# Substitutions in a minibinder against a bacterial DUF3310 domain-containing protein

The binder covers a mostly helical surface of a bacterial DUF3310 domain-containing protein, together with a few adjoining loop residues. This surface mixes hydrophobic side chains with acidic, basic and neutral polar ones.

Target sequence: MSALEKQVGGGHYRVGGIQPVQYAEANELRFLEACVVKRVTRHNREGGKGRQDIEKAIHELQLLLELRYGGES

Starting binder sequence: SEAAYKEAERNTKFMFRLMKEESNEAKKHFKARKIPNQAEYERQLDSIIAKIEIAKNNVDEAAVDILYSQLVDVIDAMLKDEEELRAAQ

Predicted starting complex, target first:
């Protein structure tokens, strides 16, 4: 519990009062979609990982593409 | 604060549901494809889901962040095995 008590930044994923997790829940996003929305929202904000967030979002989109559409041609 | 705690509680419950759903879908998808090591992957997925349930009960957002990355890694490994199987056919 100490990490949470140290206040690591309570607004990590906020964008204008709508959190990525709230958006994902309201729009019934699946796991990988929610992951991508989180990274795109936060990469250049406090707590974001910059380039790494974008690289991981690209990877997660590639996974989504293969899992949902990978048998199509 | 109470507002921060309730927000964290909602977030961790939502992530648990999403991760559990994704784990179940991954099991079905790759079982149908008969990838090697399916039983071991399912054990890894089950371990992650058990841990996320604990993190949800503890309202531990930091643990959830770690666990979702682990879930992505397992699914990625399963997909790579499927791709190798497909390429060998």
């Amino acid at each position: 519990m100490s990490a949470l008590e140290k206040q690591v930044g309570g607004g990590h994923y906020r964008v204008g009062g709508i959190q990525p997790v709230q958006y994902a829940e309201a729009n019934e996003l699946r796991f990988l979609e929610a992951c991508v929305v989180k990274r795109v929202t936060r990469h250049n904000r406090e707590g974001g990982k910059g380039r790494q967030d974008i690289e991981k979002a690209i990877h997660e989109l590639q996974l989504l593409l293969e899992l949902r559409y990978g048998g199509e041609s | 604060s109470e507002a921060a705690y309730k927000e964290a509680e909602r977030n961790t419950k939502f992530m648990f549901r999403l991760m559990k759903e994704e784990s179940n879908e991954a099991k079905k998808h790759f079982k149908a494809r008969k990838i090697p090591n399916q039983a071991e992957y399912e054990r890894q997925l089950d371990s992650i889901i058990a841990k996320i349930e604990i993190a949800k009960n503890n309202v531990d957002e930091a643990a959830v962040d770690i666990l979702y990355s682990q879930l992505v890694d397992v699914i990625d490994a399963m997909l790579k095995d499927e791709e190798e199987l497909r390429a060998a056919q």

The 89-residue minibinder meets the target through its helices 1 and 3. Each trial alters the parent, meaning the best design so far, and every substitution is in the binder. All structures and outcomes are computed rather than measured, so the predicted effects on binding may be mistaken.

## 1. E25P

E25P is disfavored by the calculation. Binder Glu25 only grazes target Arg30, yet the proline variant cannot be placed reliably on the target. Proline lacks a backbone amide hydrogen, so disruption of helix 1 is a likelier cause than the loss of so small a contact. The starting design remains the parent.

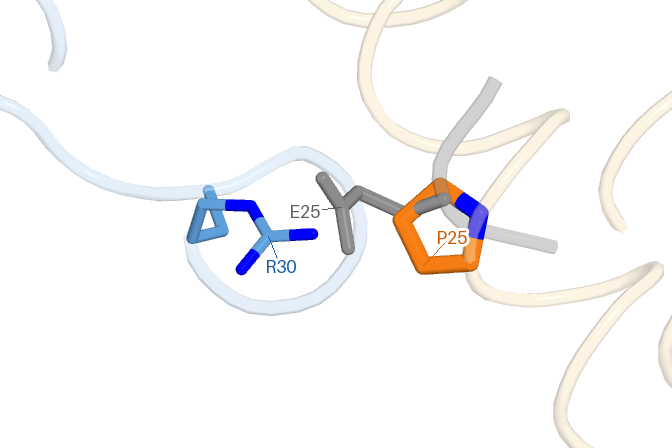
E25P near target Arg30, with the old side chain in gray, the new one in orange and the target in blue. Here and below, any dashes link polar atoms that lie close in one sampled model; the text goes by what most predictions agree on, which may be fewer bonds.

## 2. H29Y and L79R

Together, H29Y and L79R leave predicted affinity about the same. Binder Tyr29 lies against target Leu67 as the histidine does, and binder Arg79 retains the leucine's contacts with target Leu63 and Glu66, plausibly through its aliphatic stem. A new hydrogen bond from binder Ser69 to target Arg39 brings no net advantage, and the pair is not kept.

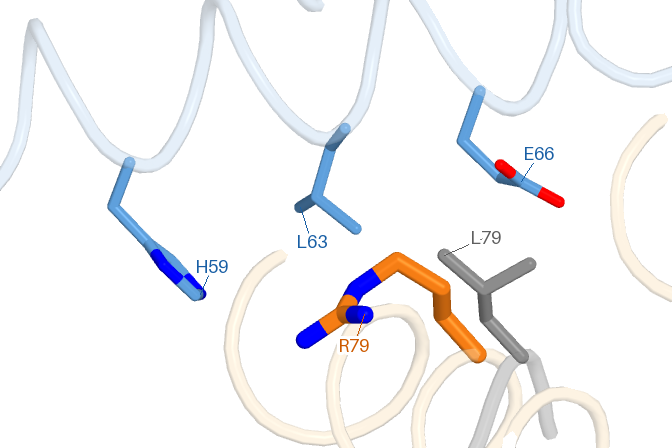
L79R with target His59, Leu63 and Glu66.

## 3. L18W and L71Y

The variant carrying L18W and L71Y scores far below the parent. Both binder leucines touch target Phe31, one from each helix, and Leu18 also meets target Arg30. With aromatic replacements, no dependable complex emerges. Crowding around Phe31 is a reasonable inference, although the two effects cannot be separated. Both leucines stay.

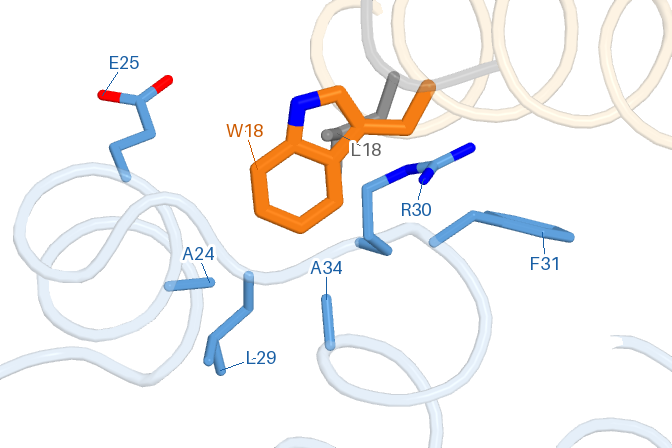
L18W among target Ala24, Glu25, Leu29, Arg30, Phe31 and Ala34.

## 4. R10E, F14Y and D65Y

With R10E, F14Y and D65Y, predicted affinity falls sharply. In the parent, binder Arg10 skims target Glu25, binder Phe14 covers target Val21, Ala24 and Glu25, and binder Asp65 forms a salt bridge with target Lys38. The variant has no trustworthy placement and is dropped. Repulsion from Glu25, a poorly accommodated hydroxyl and a lost salt bridge are all possible causes.

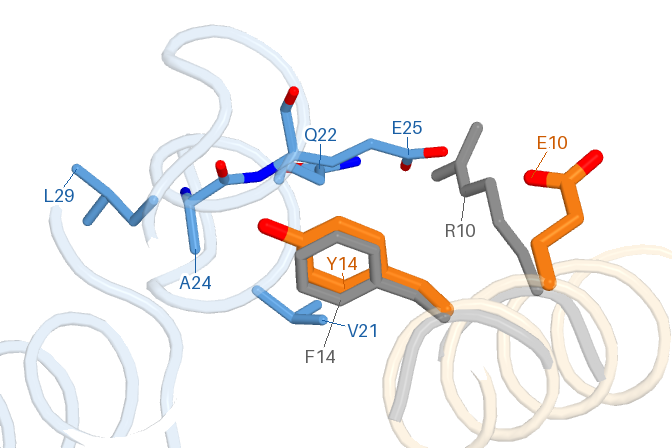
F14Y and R10E laid onto the parent's pose, with target Val21, Gln22, Ala24, Glu25 and Leu29.

## 5. L18Y

L18Y is predicted to be very harmful. Binder Leu18 rests against target Arg30 and Phe31, whereas tyrosine leaves the binder's position uncertain. This single substitution suggests that the site has too little room for a large ring, which would also fit the tryptophan in trial 3. The parent is retained.

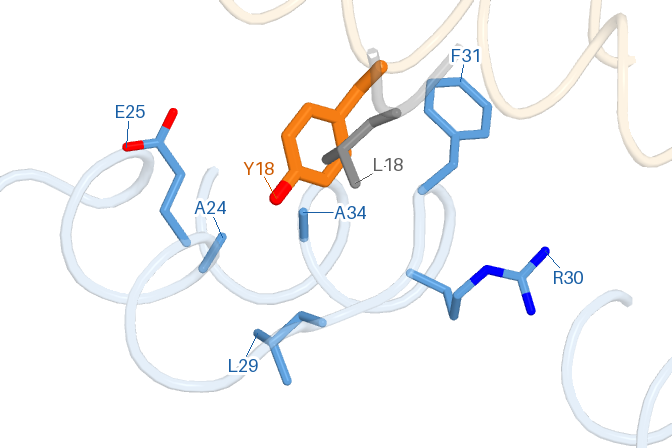
L18Y beside target Leu29, Arg30, Phe31 and Ala34.

## 6. E7L, D76F and R86T

The combination of E7L, D76F and R86T scores about level with the parent. Binder Leu7 touches target Gln22 in place of the glutamate's hydrogen bond to target Gln19. Binder Phe76 keeps target Leu63 and adds His59, while binder Thr86 loses the salt bridge to target Glu66. Binder Glu22 also reaches target Leu32. New packing may offset the lost polar contacts, or each change may matter little. None is carried forward.

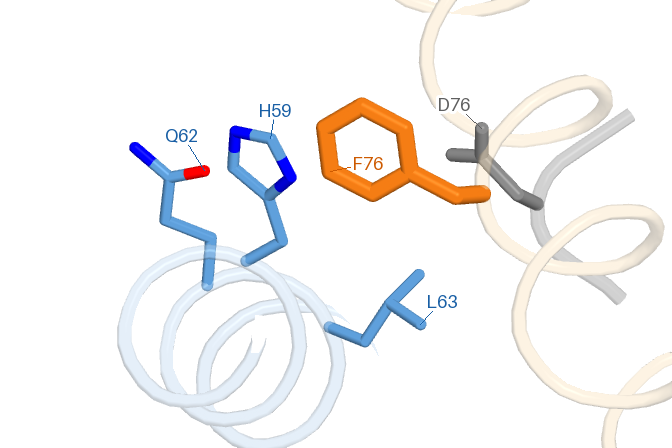
D76F with target His59, Gln62 and Leu63.

## 7. R10Y

R10Y is predicted to be harmless, but offers no gain. Where binder Arg10 merely brushes target Glu25, tyrosine donates a hydrogen bond to it and lies against target Val21 and Gln22. Elsewhere, the salt bridge between binder Arg86 and target Glu66 disappears. More local contact does not necessarily improve a design, and Arg10 stays.

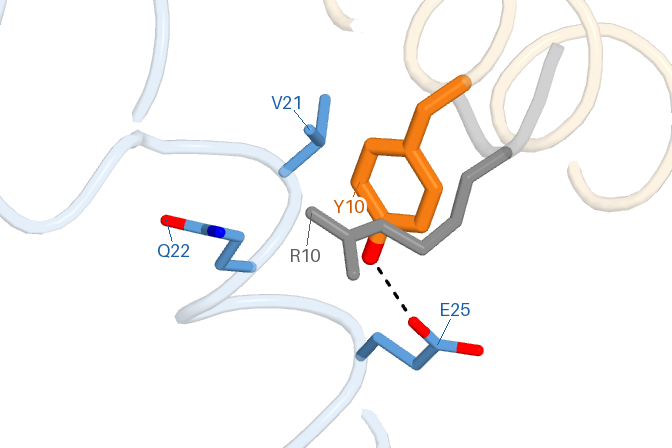
R10Y next to target Val21, Gln22 and Glu25.

## 8. H29Y and Y68N

When H29Y is paired with Y68N, predicted affinity rises. Binder position 29 still touches target Leu67. Binder Tyr68 spans target Phe31, Cys35, Lys38 and Arg39, with a hydrogen bond to Lys38, but Asn68 keeps only Phe31. The binder's Leu18 and Arg86 also lose target Arg30 and Glu66, respectively.

These losses do not explain the gain. Relief of crowding at position 68 is plausible, since H29Y is part of a neutral pair in trial 2, but neither substitution is tested alone. This variant becomes the parent.

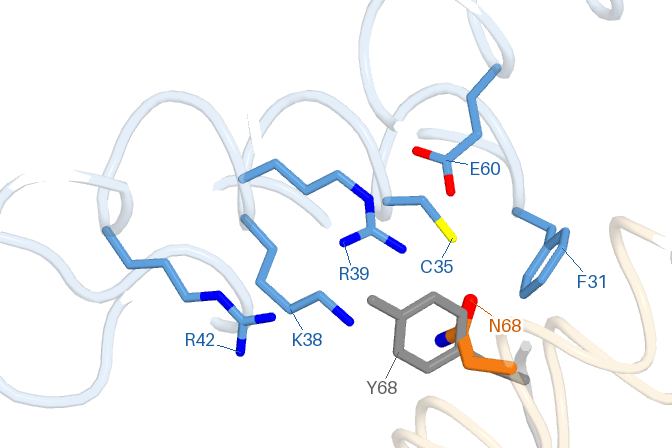
Y68N among target Phe31, Cys35, Lys38, Arg39, Arg42 and Glu60.

## 9. D65Q

D65Q is strongly disfavored by the calculation. In the current parent, binder Asp65 forms salt bridges with target Lys38 and Arg42. Glutamine is longer and uncharged, and the variant yields no credible bound arrangement. A negative charge at this basic patch probably helps hold helix 3 in place. Asp65 is retained.

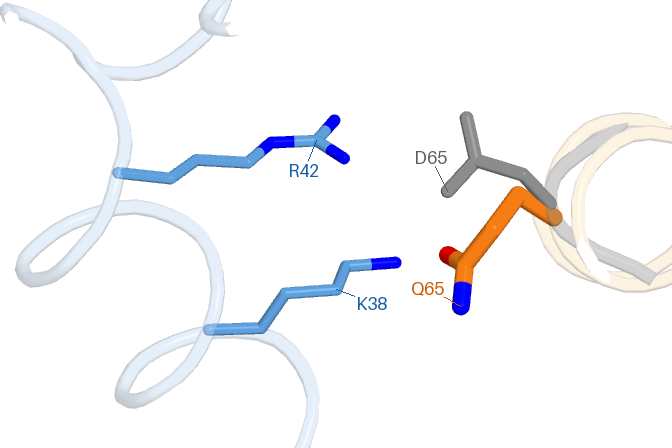
D65Q laid onto the parent's pose, with target Lys38 and Arg42.

## 10. F14K, E22M and L79A

Combining F14K, E22M and L79A greatly decreases predicted affinity. Binder Lys14 still reaches target Val21 and Glu25 but loses Ala24. Binder Met22 keeps target Phe31 and adds Leu32, giving up a salt bridge to target Arg30. Binder Ala79 scarcely reaches target Glu66, on which the leucine rests.

Near Glu66, binder Tyr29 gains a hydrogen bond to the target backbone, and binder Glu82 replaces Glu83 as the neighboring like charge. Poorer packing and the lost salt bridge may both contribute. The parent stands.

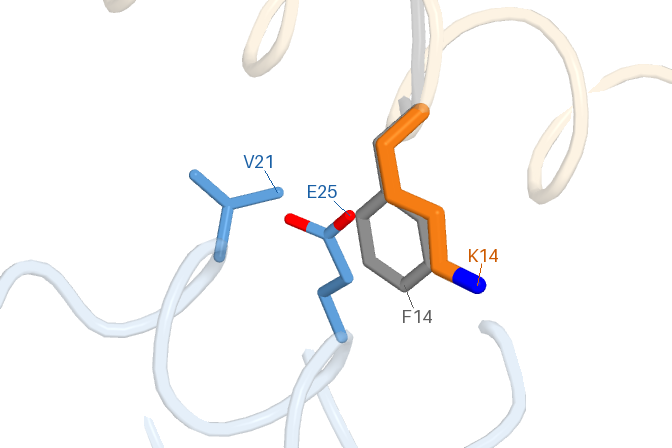
F14K with target Val21 and Glu25, the old binder laid onto the new pose.

## 11. R10Q and Y29F

R10Q with Y29F is neither favored nor disfavored. Binder Arg10 forms a salt bridge with target Glu25 in this parent, while Gln10 makes no persistent contact. Binder Phe29 preserves the contact with target Leu67. Neither that salt bridge nor the tyrosine hydroxyl appears essential here, and the parent is unchanged.

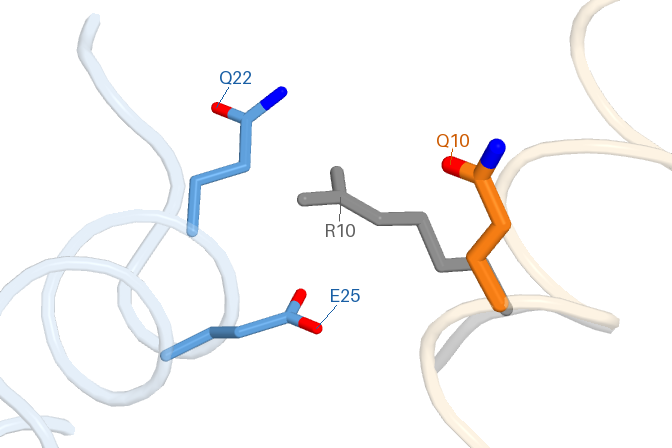
R10Q near target Gln22 and Glu25.

## 12. L18V

L18V scores above the parent. Valine maintains the leucine's contact with target Phe31, and binder Phe14 now also reaches target Ala34. A shorter side chain may let helix 1 settle more closely, consistent with the poor results for large rings at this position in trials 3 and 5. L18V is carried forward.

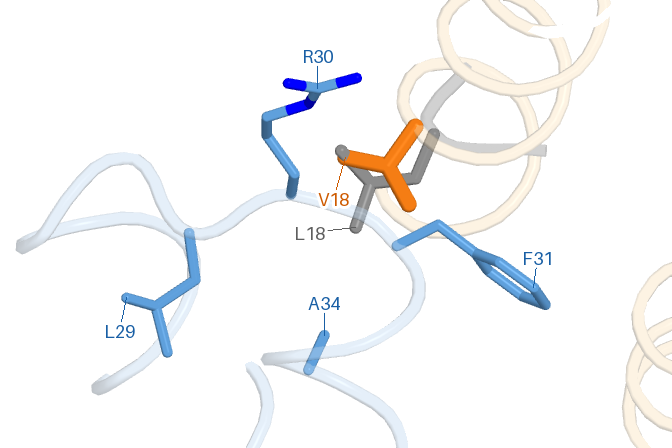
L18V with target Leu29, Arg30, Phe31 and Ala34.

## 13. N68L and V72M

N68L and V72M together are predicted to be very harmful. Binder Leu68 keeps target Phe31 and adds Cys35, while binder Met72 adds target Leu32 and Leu63 to the valine's Phe31 and Glu60. The longer contact list does not account for the decline. Extra bulk may hinder the seating of helix 3, or leucine may suit the nearby charged residues less well than asparagine. Neither substitution is kept.

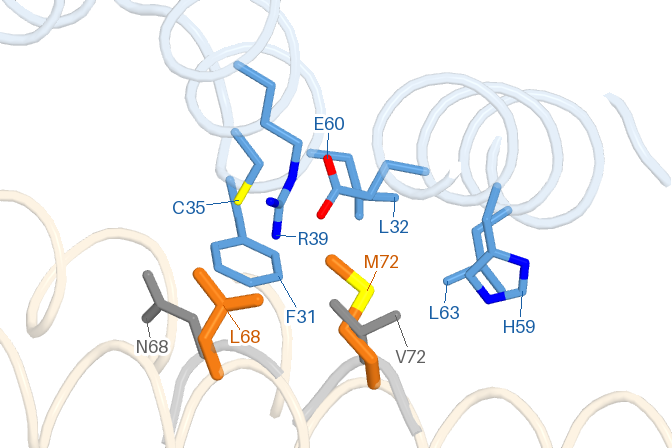
V72M and N68L with target Phe31, Leu32, Cys35, Glu60 and Leu63.

## 14. E25W, V72K and I75W

With E25W, V72K and I75W, the design scores far below the parent. Binder Trp25 trades a marginal contact with target Arg30 for target Leu67 and Arg68. Binder Trp75 spreads over target Phe31, Leu32, Leu63 and Leu67, where isoleucine only grazes Leu67. Binder Lys72 reaches target Leu63 and pairs with Glu60, but leaves Phe31 and approaches the positive Arg39.

The binder's Asp65 also loses its salt bridge to target Lys38, and its Asp76 loses target Leu63. Repulsion and excess bulk may outweigh the added packing. The variant is discarded.

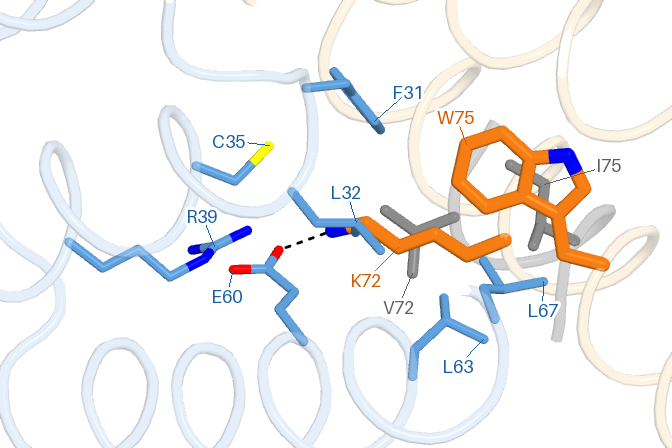
V72K and I75W among target Phe31, Leu32, Arg39, Glu60, Leu63 and Leu67.

## 15. E22D

E22D causes a large fall in predicted affinity. Binder Asp22 retains both the salt bridge to target Arg30 and the contact with Phe31. However, the binder shifts, separating its Phe14 from target Ala34 and its Asp76 from target Leu63. Aspartate is one methylene shorter, so keeping the same partners may pull the rest of the interface out of register. Glu22 stays.

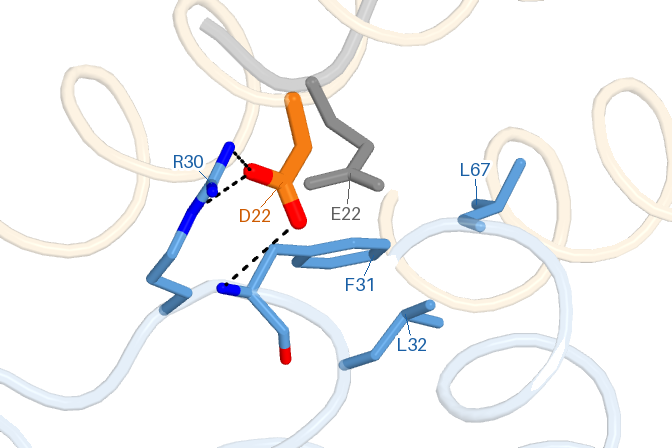
E22D with target Arg30, Phe31, Leu32 and Leu67.

## 16. S69Y and V72W

The pair S69Y and V72W is heavily disfavored by the calculation. Binder Ser69 lightly touches target Arg39 and Lys56, and binder Val72 sits against target Phe31 and Glu60. The variant has no reliable bound geometry and is set aside. Limited space at position 72 would fit this result and trials 13 and 14, although that position never changes alone.

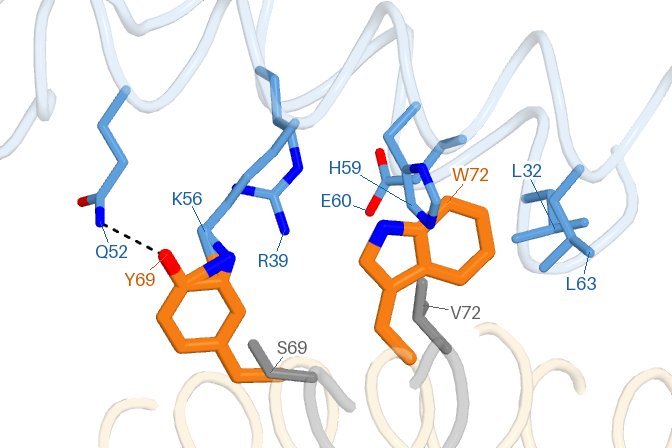
V72W and S69Y with target Leu32, Arg39, Lys56, Glu60 and Leu63.

## 17. E7Q

E7Q increases predicted affinity. Binder Glu7 touches target Gln19, whereas Gln7 lies against target Gln22 and forms a hydrogen bond with it. Along helix 1, binder Arg10 gains packing against target Glu25, binder Asn11 a hydrogen bond to target Gln19, and binder Met15 a contact with target Val21.

In exchange, the binder's Phe14 loses target Ala34, its Glu22 the salt bridge to target Arg30, and its Asp76 target Leu63. A neutral amide that both donates and accepts hydrogen bonds may better suit the target's glutamines. The variant becomes the parent.

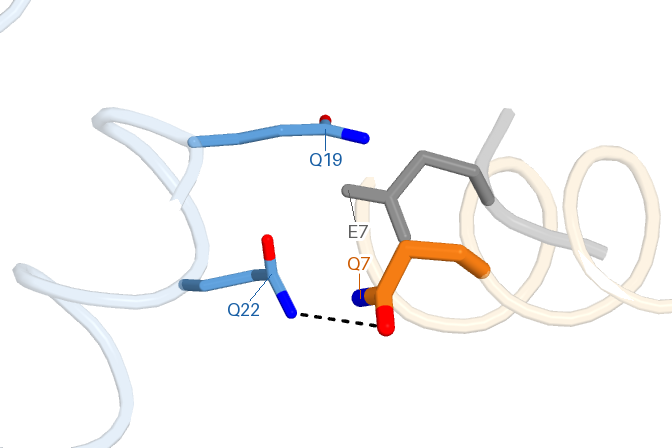
E7Q beside target Gln19 and Gln22.

## 18. M19A, I75M and E82L

As a group, M19A, I75M and E82L are predicted to be helpful. Binder Ala19 still touches target Phe31, and binder Met75 adds that ring to the isoleucine's contact with target Leu63. Binder Leu82 rests on target Glu66, where the glutamate has no lasting contact. The binder's Met15 also gains target Ala34, its Glu22 target Leu32, and its Tyr29 a hydrogen bond to target Glu66.

Repacking around Phe31 and less negative charge near Glu66 are both plausible reasons, but no substitution is isolated. All three are carried forward.

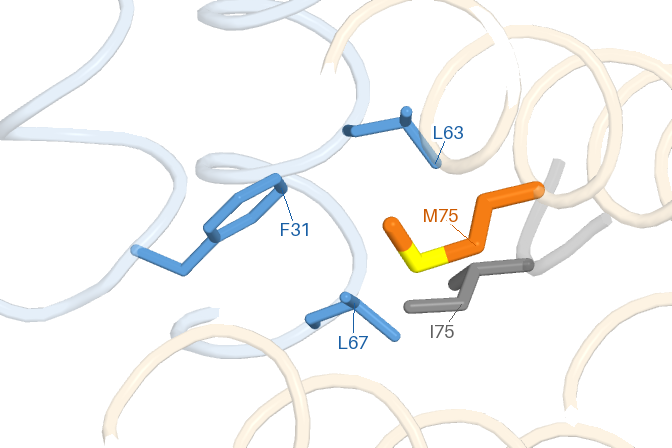
I75M with target Phe31, Leu63 and Leu67.

## 19. M15A and E25D

After M15A and E25D, predicted affinity is essentially unchanged. Binder Ala15 gives up the methionine's contacts with target Val21, Phe31 and Ala34. Binder Asp25 forms a salt bridge with target Arg30, which the glutamate hardly touches. The effects may cancel, or both may be small. The parent is kept.

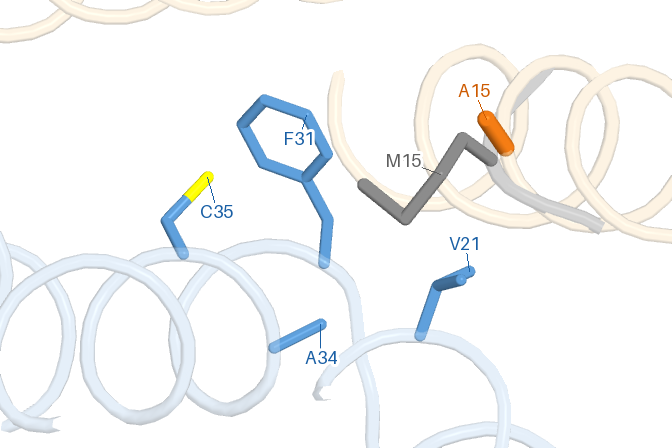
M15A with target Val21, Phe31, Ala34 and Cys35.

## The resulting design

The best design is that of trial 18, which scores far above the start. It carries E7Q, L18V, M19A, H29Y, Y68N, I75M and E82L, and its interface is predicted with confidence.

Final binder sequence: SEAAYKQAERNTKFMFRVAKEESNEAKKYFKARKIPNQAEYERQLDSIIAKIEIAKNNVDEAAVDILNSQLVDVMDAMLKDLEELRAAQ

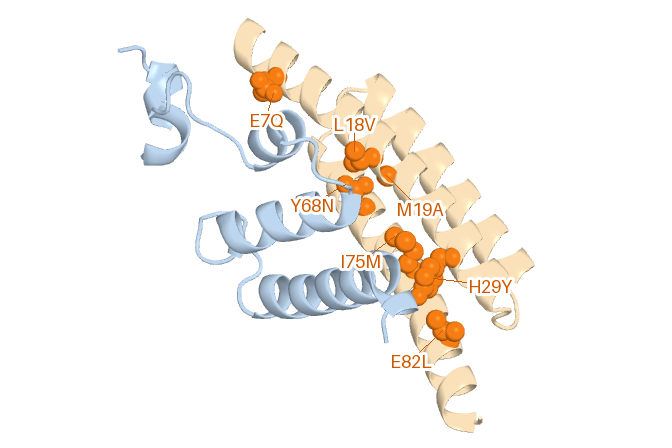
The whole final complex, with the target in pale blue, the binder in pale orange and side chains that differ from the start as orange spheres.

## What the target wants from a binder

The predictions favor small to medium side chains around target Phe31. The binder supplies Val18, Ala19, Leu71, Val72 and the flexible Met75, together with the compact, polar Asn68. Valine at 18 is supported by a single substitution, while evidence for the others comes from grouped changes. On either side, binder Phe14 covers target Val21 and Ala24, the binder's aromatic Tyr29 and Phe30 cover target Leu67, and its Leu79 and Leu82 lie along the target's Leu63 and Glu66 surface.

Among polar contacts, the calculation favors binder Asp65 facing target Lys38 and Arg42, the full reach of glutamate at binder position 22 beside target Arg30, and a neutral amide at binder position 7 beside target Gln22. Binder position 10 appears tolerant of neutral replacements, and position 29 accepts several rings.

The predictions argue against proline at binder position 25, large aromatics at 18, a shorter acid at 22 and loss of the charge at 65. Less directly, they disfavor enlarging Val72 or making Phe14 more polar. On this surface, side chains that fit the available space appear to matter more than those that simply touch more of the target.